The surface covered by this nanobody is a patchwork of helices, strands and loops on its target, an Fe2OG dioxygenase domain-containing protein. Aromatic and aliphatic side chains lie there among polar and charged ones.

Target sequence: MAAVPSEPDQHGLFDMPEPPREPVDLPSGARFLPDWLTMDQQQWIVRQYRQWRNGPVPPRRPRYGSGQMSVEMLSLGWHWAGNGFSRNAVDVNNARILPMPDWAVKVGRMVTGDPTYTPDSLLANHYGPGATMGMHRDADESSPAPVVSLSIGDTCRFRFGNAETRTKPYTDVELRSGDAFVFGGPARWNFHGVPRVLDGTAPDECGITGRLNITMRVTGMDS

Starting nanobody: EVQLLESGGGEVQPGGSLRLSCAASGFTFRIRAMSWYRQAPGKQREWVSTIFYNGRAIYAESVKGRFTISRDNAKNTLYLQMSSLRAEDTAVYYCAKVTLIMSDSGSITNYYYWGQGTLVTVKP

The two are predicted to dock like this:
């Protein structure tokens, strides 16, 4: 654990400097890794996302039941279509999706600390104004391997809950541009969501409006 | 700025042990993978071991079972415990921090920050 900085002399509560953001182990082994991506890496990923948007399968807002998600989604490797995974974008234009990028596998291995981690699906989630994601768990995968989340752009309030309910107990984590979050093991099946994106908080250098989330998973489709 | 300072090298008899240390600063040590490399006289620098932020470690085949990499995140210090040392382990040992460089062409490569090294000599 890194040393906590010395507390400065105070003139009042509102004069105190904000403490540094620390990596946090959450219950069940989820982990918050602040400032994981450099700005150059963030800018590079945004350029990749632009290429993907202009590629064979454009992003869309998936439908579920009588509703529609407020988040734009695009998949690489294995395409999520609301009720399972496919190599083709069956809910968009039925084109073959682009493959899982090698760079994403390498980043996933570094974030998880597992050199054998081999995610086969990348989901790009792009949150525009007012977009949210309700409490859910990633249950379409048959694999218990960790989920890796990279955040770029606007800051969000990320809610990481429990495996039993969509409500308390939960821990809110502020995810800023460049942050990583990983959950696996007992925490793999915990409910989580994004109740709020803080519009206009993206660093100017990022080159994107809104929040871009890159989520990597092992689908289990190849087992 | 990234700084890596190795220590703990020296002379040792075959079968002996040494513990190397690397003091790290200028980056958030506890979230980064750290590595040891070595370079024998006249040879290319070779990978020895890597430890990830969560303590998981991997080793070159030539050192498995003899070397143990570890870290102390509170002290920003990387360690290499070497045992059952052999003449072929004689080398300058380098602490390394690896980062990923992503090119405009879409390729990705490793970039290394190195320490100055510490010499380990295993006597014949």
């Amino acid at each position: 654990m890194a040393a906590v900085p010395s507390e400065p002399d105070q003139h009042g509560l509102f004069d105190m400097p904000e403490p540094p953001r620390e990596p946090v182990d959450l219950p069940s082994g989820a982990r918050f890794l602040p400032d994981w991506l450099t700005m150059d890496q963030q800018q590079w990923i945004v350029r990749q996302y632009r290429q993907w948007r202009n590629g064979p399968v454009p992003p869309r807002r998936p439908r579920y039941g009588s509703g529609q998600m407020s988040v734009e989604m695009l998949s690489l490797g294995w395409h999520w279509a609301g009720n399972g995974f496919s190599r083709n974008a069956v809910d968009v234009n039925n084109a073959r999706i682009l493959p899982m990028p090698d760079w994403a596998v390498k980043v996933g291995r570094m974030v998880t600390g597992d050199p054998t981690y081999t995610p086969d699906s990348l989901l790009a989630n792009h949150y525009g104004p007012g977009a949210t994601m309700g409490m859910h768990r990633d249950a379409d995968e048959s694999s218990p391997a960790p989920v890796v989340s990279l955040s770029i752009g606007d800051t969000c309030r990320f809610r990481f809950g429990n495996a039993e309910t969509r409500t308390k107990p939960y821990t809110d984590v502020e995810l800023r541009s460049g942050d990583a979050f990983v959950f696996g093991g007992p925490a793999r099946w915990n409910f989580h969501g994004v109740p709020r994106v803080l519009d206009g908080t993206a660093p100017d250098e990022c080159g994107i409006t809104g929040r871009l989330n890159i989520t990597m998973r092992v689908t289990g489709m190849d087992s | 700025e990234v700084q890596l300072l190795e220590s703990g090298g020296g002379e040792v008899q075959p079968g002996g042990s040494l513990r190397l240390s690397c003091a790290a600063s200028g980056f958030t040590f506890r979230i980064r993978a750290m590595s040891w490399y070595r370079q024998a006289p006249g040879k290319q620098r070779e990978w020895v071991s890597t430890i990830f932020y969560n303590g998981r470690a991997i080793y070159a085949e030539s050192v498995k079972g003899r070397f143990t990499i570890s870290r102390d995140n509170a002290k920003n210090t990387l360690y290499l415990q070497m045992s059952s040392l052999r003449a072929e382990d004689t080398a300058v040992y380098y602490c390394a921090k690896v980062t990923l460089i992503m090119s405009d062409s879409g390729s990705i490569t490793n970039y290394y920050y190195w320490g100055q090294g510490t010499l380990v000599t295993v006597k014949p």

Residues are numbered sequentially along each chain, not by an antibody scheme. Every structure and every effect on binding comes from computation, not experiment.

## Step 1: Positions 53 and 54

The variant with Tyr53 to Arg and Asn54 to Ile, both in the binder's CDR2 loop, is set against the starting design, and its predicted binding is inferior. An aromatic ring gives way to a charge and an amide to a hydrocarbon, but neither design can be placed reliably on the target, so contacts offer no explanation.

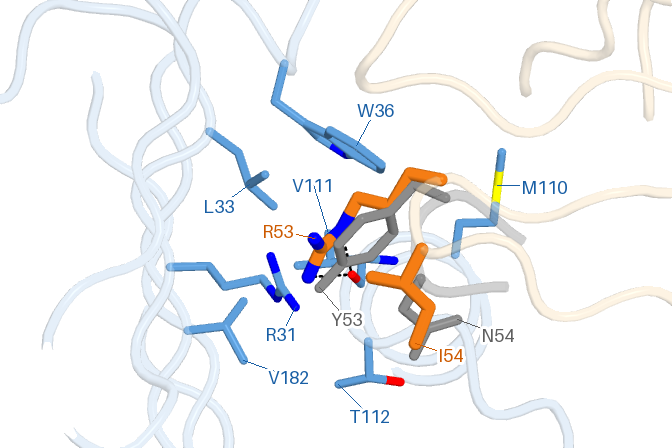
Tyr53 to Arg and Asn54 to Ile, old side chains gray and new ones orange, with target residues including Arg31, Leu33 and Val111 in blue. Dashes in these pictures mark polar contacts in a single prediction; only those that persist from model to model count as bonds in the text.

## Step 2: Positions 32 and 56

If Arg32 to Leu in CDR1 and Arg56 to Ser in CDR2 go ahead, the starting design, still the current lead, is expected to remain the better binder. Two positive charges disappear, but without a dependable pose their roles are unknown.

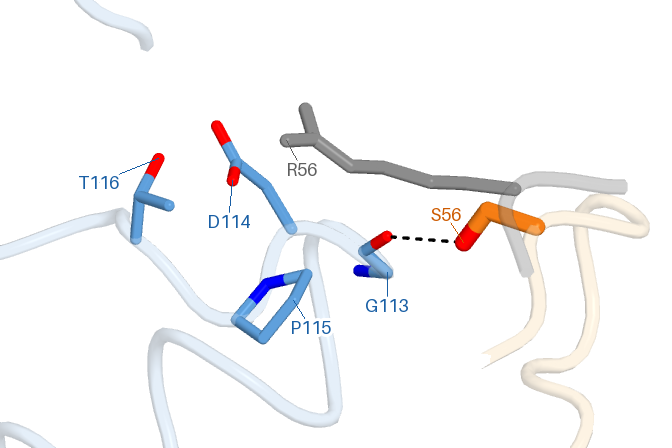
Arg56 to Ser, with target Asp114 and Pro115.

## Step 3: Positions 32 and 103

Applied to the current lead, Arg32 to Phe in CDR1 with Ser103 to Val in CDR3 is predicted to disfavor binding. Both positions become more hydrophobic, and the binder's placement stays uncertain.

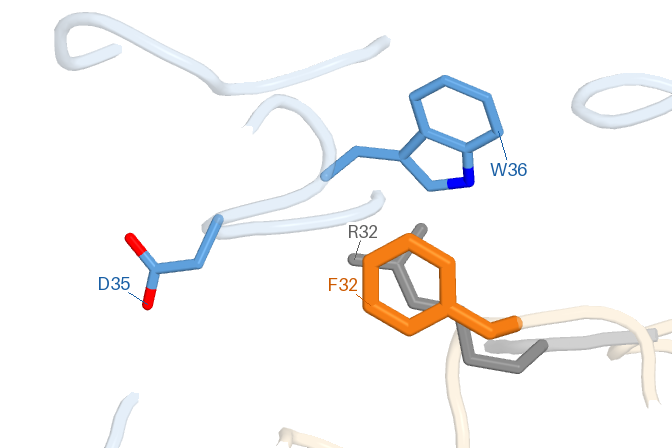
Arg32 to Phe, with target Asp35 and Trp36.

## Step 4: Positions 53 and 102

From what the model says, Tyr53 to Met in CDR2 with Met102 to Val in CDR3 likely diminishes binding. Both side chains shrink, but no trustworthy pose shows what is lost.

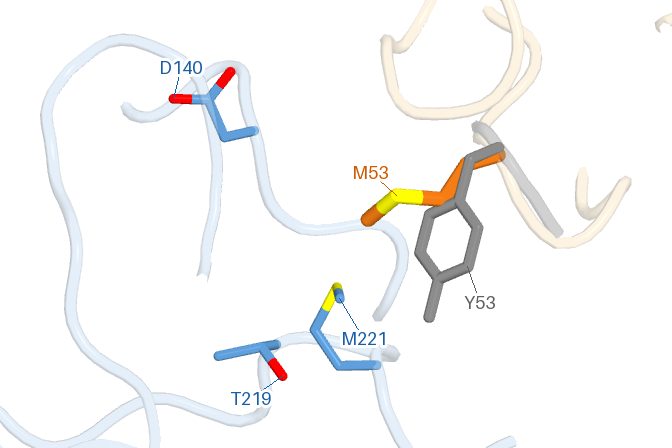
Tyr53 to Met, with the old binder laid onto the new pose near target Asp140, Thr219 and Met221.

## Step 5: Position 102

Set against the current lead, the Met102 to Tyr variant is inferior in computed binding. A rigid phenol replaces a flexible thioether in CDR3, in a complex too uncertain to explain the result.

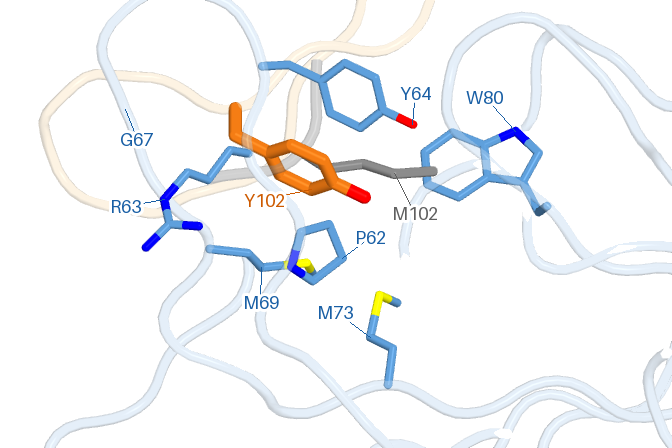
Met102 to Tyr, with the old binder laid onto the new pose near target Tyr64, Met69 and Trp80.

## Step 6: Position 108

If Ile108 to Val goes ahead, the current lead is predicted to be outperformed. With one carbon fewer in CDR3, a credible pose appears, in which Val108 rests against target Trp44 and Trp103. An aliphatic group suits these indole rings, though the contacts do not say why isoleucine fares worse. The substitution is carried forward.

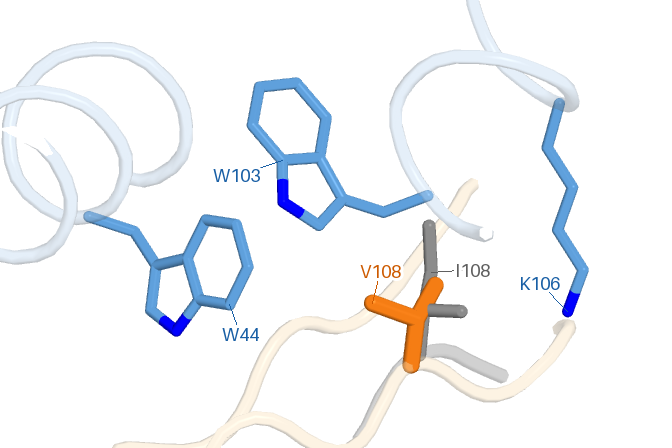
Ile108 to Val, with target Trp44, Trp103 and Lys106.

## Step 7: Positions 54 and 102

Applied together, Asn54 to Glu and Met102 to Asp strongly disfavor modelled binding. In the current lead, Asn54 hydrogen-bonds to the backbone of target Thr112, and Met102 lies against target Gln41 and Trp44. The variant has no reliable pose. Carboxylates are costly to strip of water, and either could be unwelcome here.

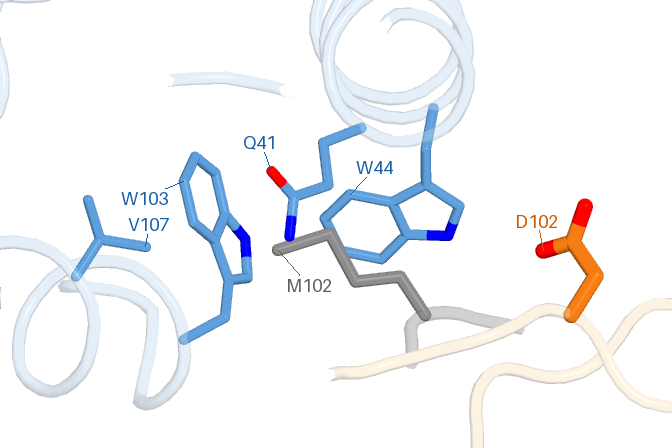
Met102 to Asp, laid onto the earlier pose near target Gln41, Trp44 and Trp103.

## Step 8: Positions 98 and 102

According to the model, Val98 to Met with Met102 to Phe, both in CDR3, likely has little effect on binding. Met98 presses on target Met110, which valine only grazes. Phe102 keeps methionine's partners and adds target Ile45 and Trp103, while binder Leu100 reaches target Lys106. The extra contact brings no evident benefit, and the current lead stays.

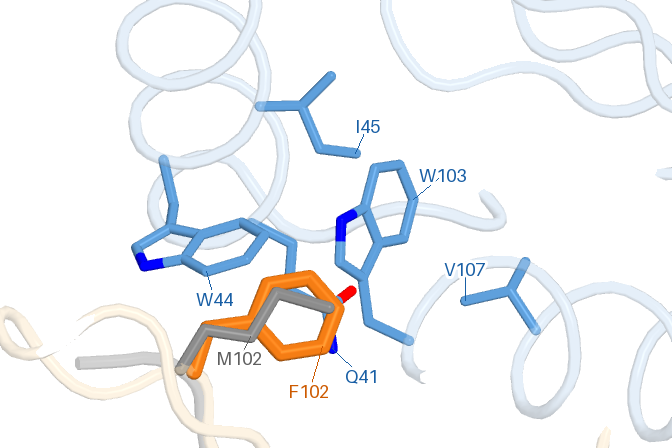
Met102 to Phe, with target Gln41, Trp44, Ile45 and Trp103.

## Step 9: Positions 56 and 108

The variant with Arg56 to His and Val108 to Trp is set against the current lead, and its predicted binding is far superior. Trp108 retains valine's contacts with target Trp44 and Trp103, extends to target Gln41, Ile45 and Val107, and makes a backbone hydrogen bond to target Lys106. His56 stays against target Pro115 but lacks arginine's salt bridge to target Asp114.

Elsewhere, binder Tyr53 and Asn54 settle against target Gly113, and binder Leu100 against target Lys106. Salt bridges from binder Arg30 and Asp104 to target Glu22 and Arg47, respectively, disappear, as does a backbone hydrogen bond from binder Ser103 to target Trp44. A broad indole on a largely nonpolar helical patch plausibly outweighs these losses, although neither substitution is tested alone. Both are carried forward.

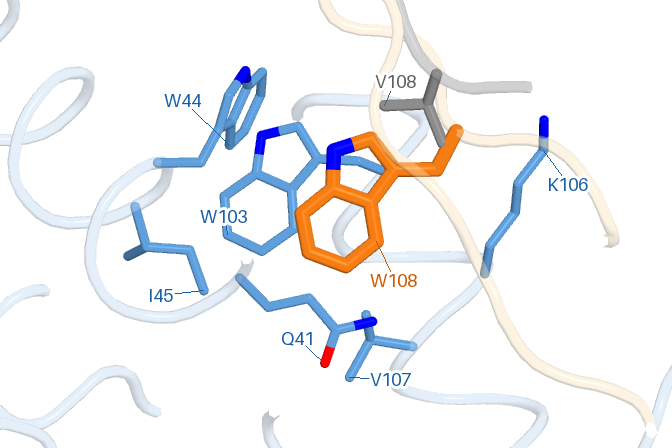
Val108 to Trp, with target Trp44, Ile45, Trp103 and Val107.

## Step 10: Positions 30 and 102

If Arg30 to Gly in CDR1 and Met102 to Leu go ahead, the current lead is expected to be roughly matched as a binder. Gly30 gives up arginine's contact with target Pro23 and merely brushes target Arg31. Leu102 keeps target Asp40 and Trp44 but loses Gln41. The lost contacts seem dispensable, and neither substitution is adopted.

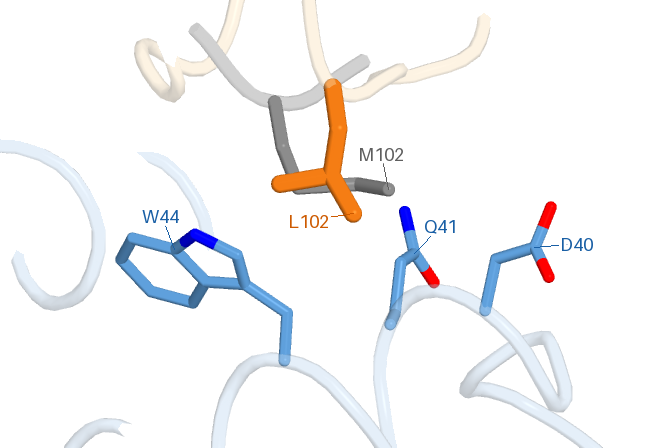
Met102 to Leu, with target Asp40, Gln41 and Trp44.

## Step 11: Positions 31 and 103

Applied to the current lead, Ile31 to Asn in CDR1 with Ser103 to Thr is predicted to disfavor binding greatly. Ile31 nestles among target Pro23, Leu33 and Trp36, whereas Asn31 hydrogen-bonds to the backbone of target Pro34, and the pose shifts. Thr103 loses only serine's glancing contact with target Trp44, so the loss of nonpolar packing in CDR1 is the likelier cause.

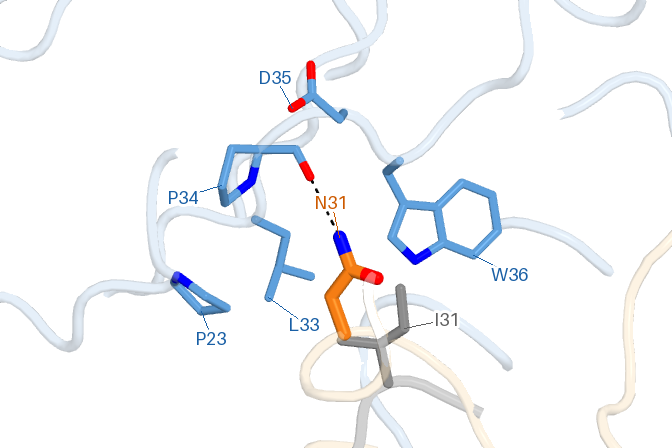
Ile31 to Asn, with target Pro23, Leu33, Pro34 and Trp36.

## Step 12: Positions 32 and 52

The model indicates that Arg32 to Met with Phe52 to His likely diminishes binding sharply. Arg32 lies against target Trp36 and hydrogen-bonds to the backbone of target Asp35 and Trp36; methionine holds no lasting contact. In CDR2, Phe52 covers target Met110, Gly113 and Pro115, while the more polar His52 packs only against Gly113 and hydrogen-bonds to the Met110 backbone.

Binder Ile31 also loses target Pro23, and binder Tyr53 and Asn54 lose their packing with target Gly113. A restored salt bridge from binder Arg30 to target Glu22 apparently cannot compensate.

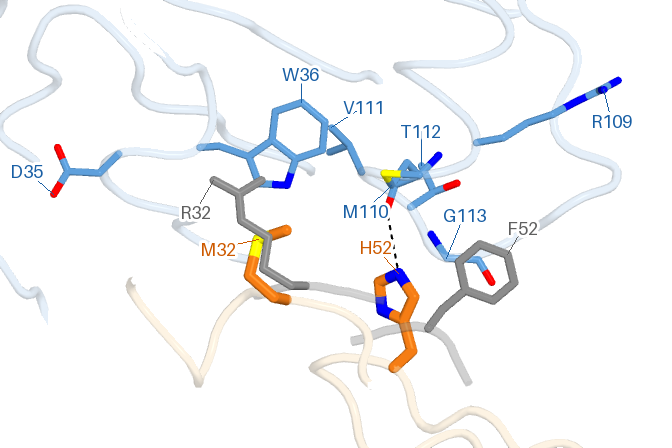
Phe52 to His and Arg32 to Met, with target Asp35, Trp36, Met110 and Gly113.

## Step 13: Positions 31 and 52

Set against the current lead, the variant with Ile31 to Trp and Phe52 to Leu is far inferior in predicted binding. Tryptophan may crowd isoleucine's niche beside target Leu33, or leucine may cover target Met110 and Pro115 less well than a ring. With no dependable pose for the variant, both ideas remain conjecture.

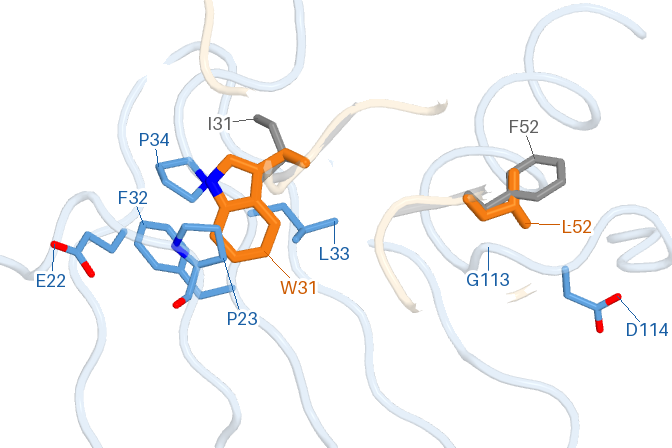
Ile31 to Trp and Phe52 to Leu, laid onto the earlier pose near target Pro23, Leu33 and Gly113.

## Step 14: Positions 30 and 56

If Arg30 to Gly and His56 to Gly go ahead, the current lead is predicted to remain the better binder. Their respective contacts with target Pro23 and Pro115 vanish, and binder Tyr53 parts from target Gly113. Since Gly30 is tolerated in step 10, suspicion falls on Gly56, which removes a ring and may loosen CDR2.

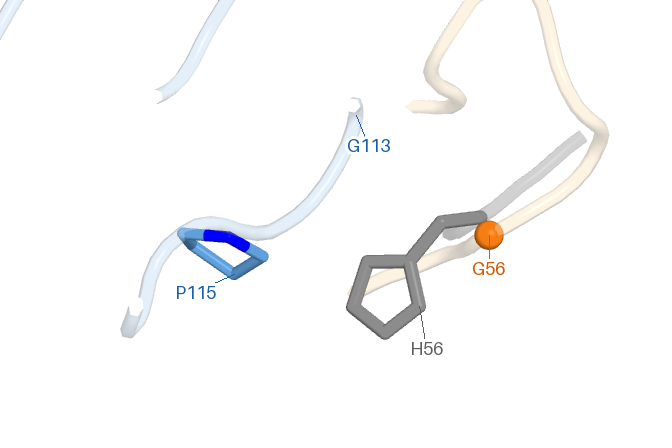
His56 to Gly, with target Gly113 and Pro115.

## Step 15: Positions 30 and 103

Applied to the current lead, Arg30 to Ser with Ser103 to Thr favors computed binding. Ser30 only skims target Pro23, where arginine packs, and Thr103 gives up serine's faint touch on target Trp44. These contacts do not explain the gain, and neither substitution can be credited alone. Both are carried forward.

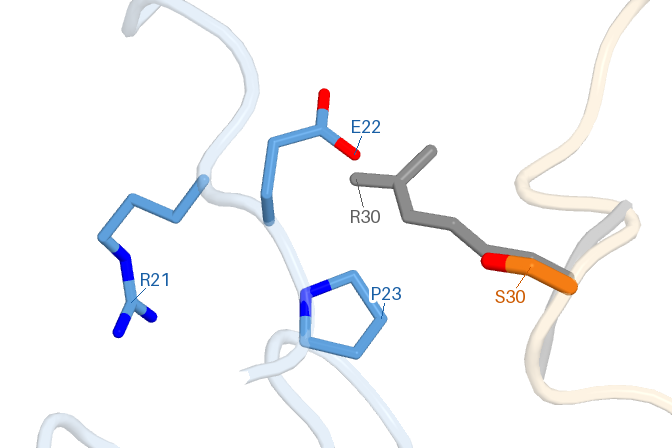
Arg30 to Ser, with target Arg21, Glu22 and Pro23.

## Step 16: Positions 53 and 108

From what the model says, Tyr53 to Trp with Trp108 to Ser likely weakens binding severely. Trp53 keeps tyrosine's contact with target Arg31 and its hydrogen bond to the target Val111 backbone, but trades packing against target Leu33 and Val111 for Thr112. Ser108 offers only a hydrogen bond to target Lys106, vacating the helical patch, which is probably the greater loss.

Binder Met102 exchanges target Asp40 for target Trp103, and binder Thr103 gains a backbone hydrogen bond to target Trp44, without rescuing the variant.

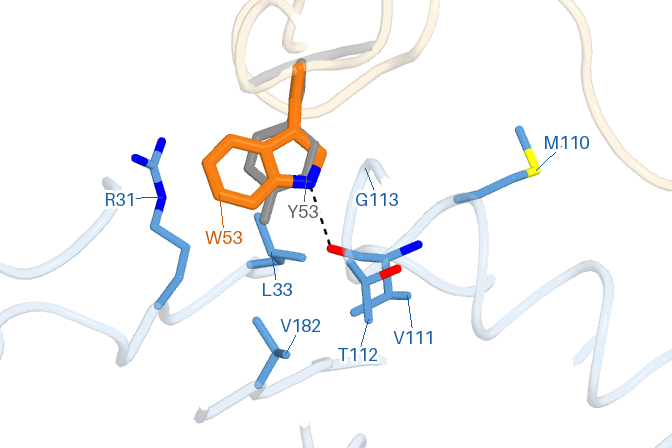
Tyr53 to Trp, with target Arg31, Leu33, Val111 and Thr112.

## What the target wants

The best design overall comes from step 15. It carries Arg30 to Ser, Arg56 to His, Ser103 to Thr and Ile108 to Trp, and is predicted to bind far better than the start, through a confidently modelled interface.

Final nanobody: EVQLLESGGGEVQPGGSLRLSCAASGFTFSIRAMSWYRQAPGKQREWVSTIFYNGHAIYAESVKGRFTISRDNAKNTLYLQMSSLRAEDTAVYYCAKVTLIMTDSGSWTNYYYWGQGTLVTVKP

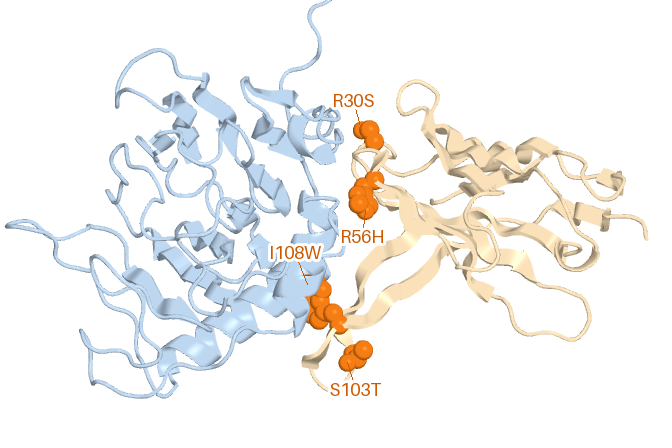
The final complex, target pale blue and binder pale orange, with side chains that differ from the start as orange spheres.

The predictions favor nonpolar cover for the target's helices. A large aromatic at binder position 108 spans target Trp44, Ile45, Trp103 and Val107, supported by binder Leu100 against target Lys106, Val107 and Met110. Binder position 102 appears to accept methionine, leucine or phenylalanine in this pose.

In CDR1, they favor a medium-sized aliphatic at 31, beside target Pro23, Leu33 and Trp36, and arginine at 32 to donate hydrogen bonds to the target backbone. In CDR2, they favor Phe52 over target Met110, Tyr53 and Asn54 bonding to the target backbone from Val111 to Gly113, and His56 against target Pro115. Small polar residues serve at the peripheral binder positions 30 and 103.

Judging mostly from paired substitutions, the changes to avoid in the binder are polar or oversized residues at 31, loss of Arg32 or Phe52, acids at 54 and 102, glycine at 56, and a small polar residue at 108. Well-fitted packing and hydrogen bonds to the backbone appear to matter more to predicted binding than salt bridges do.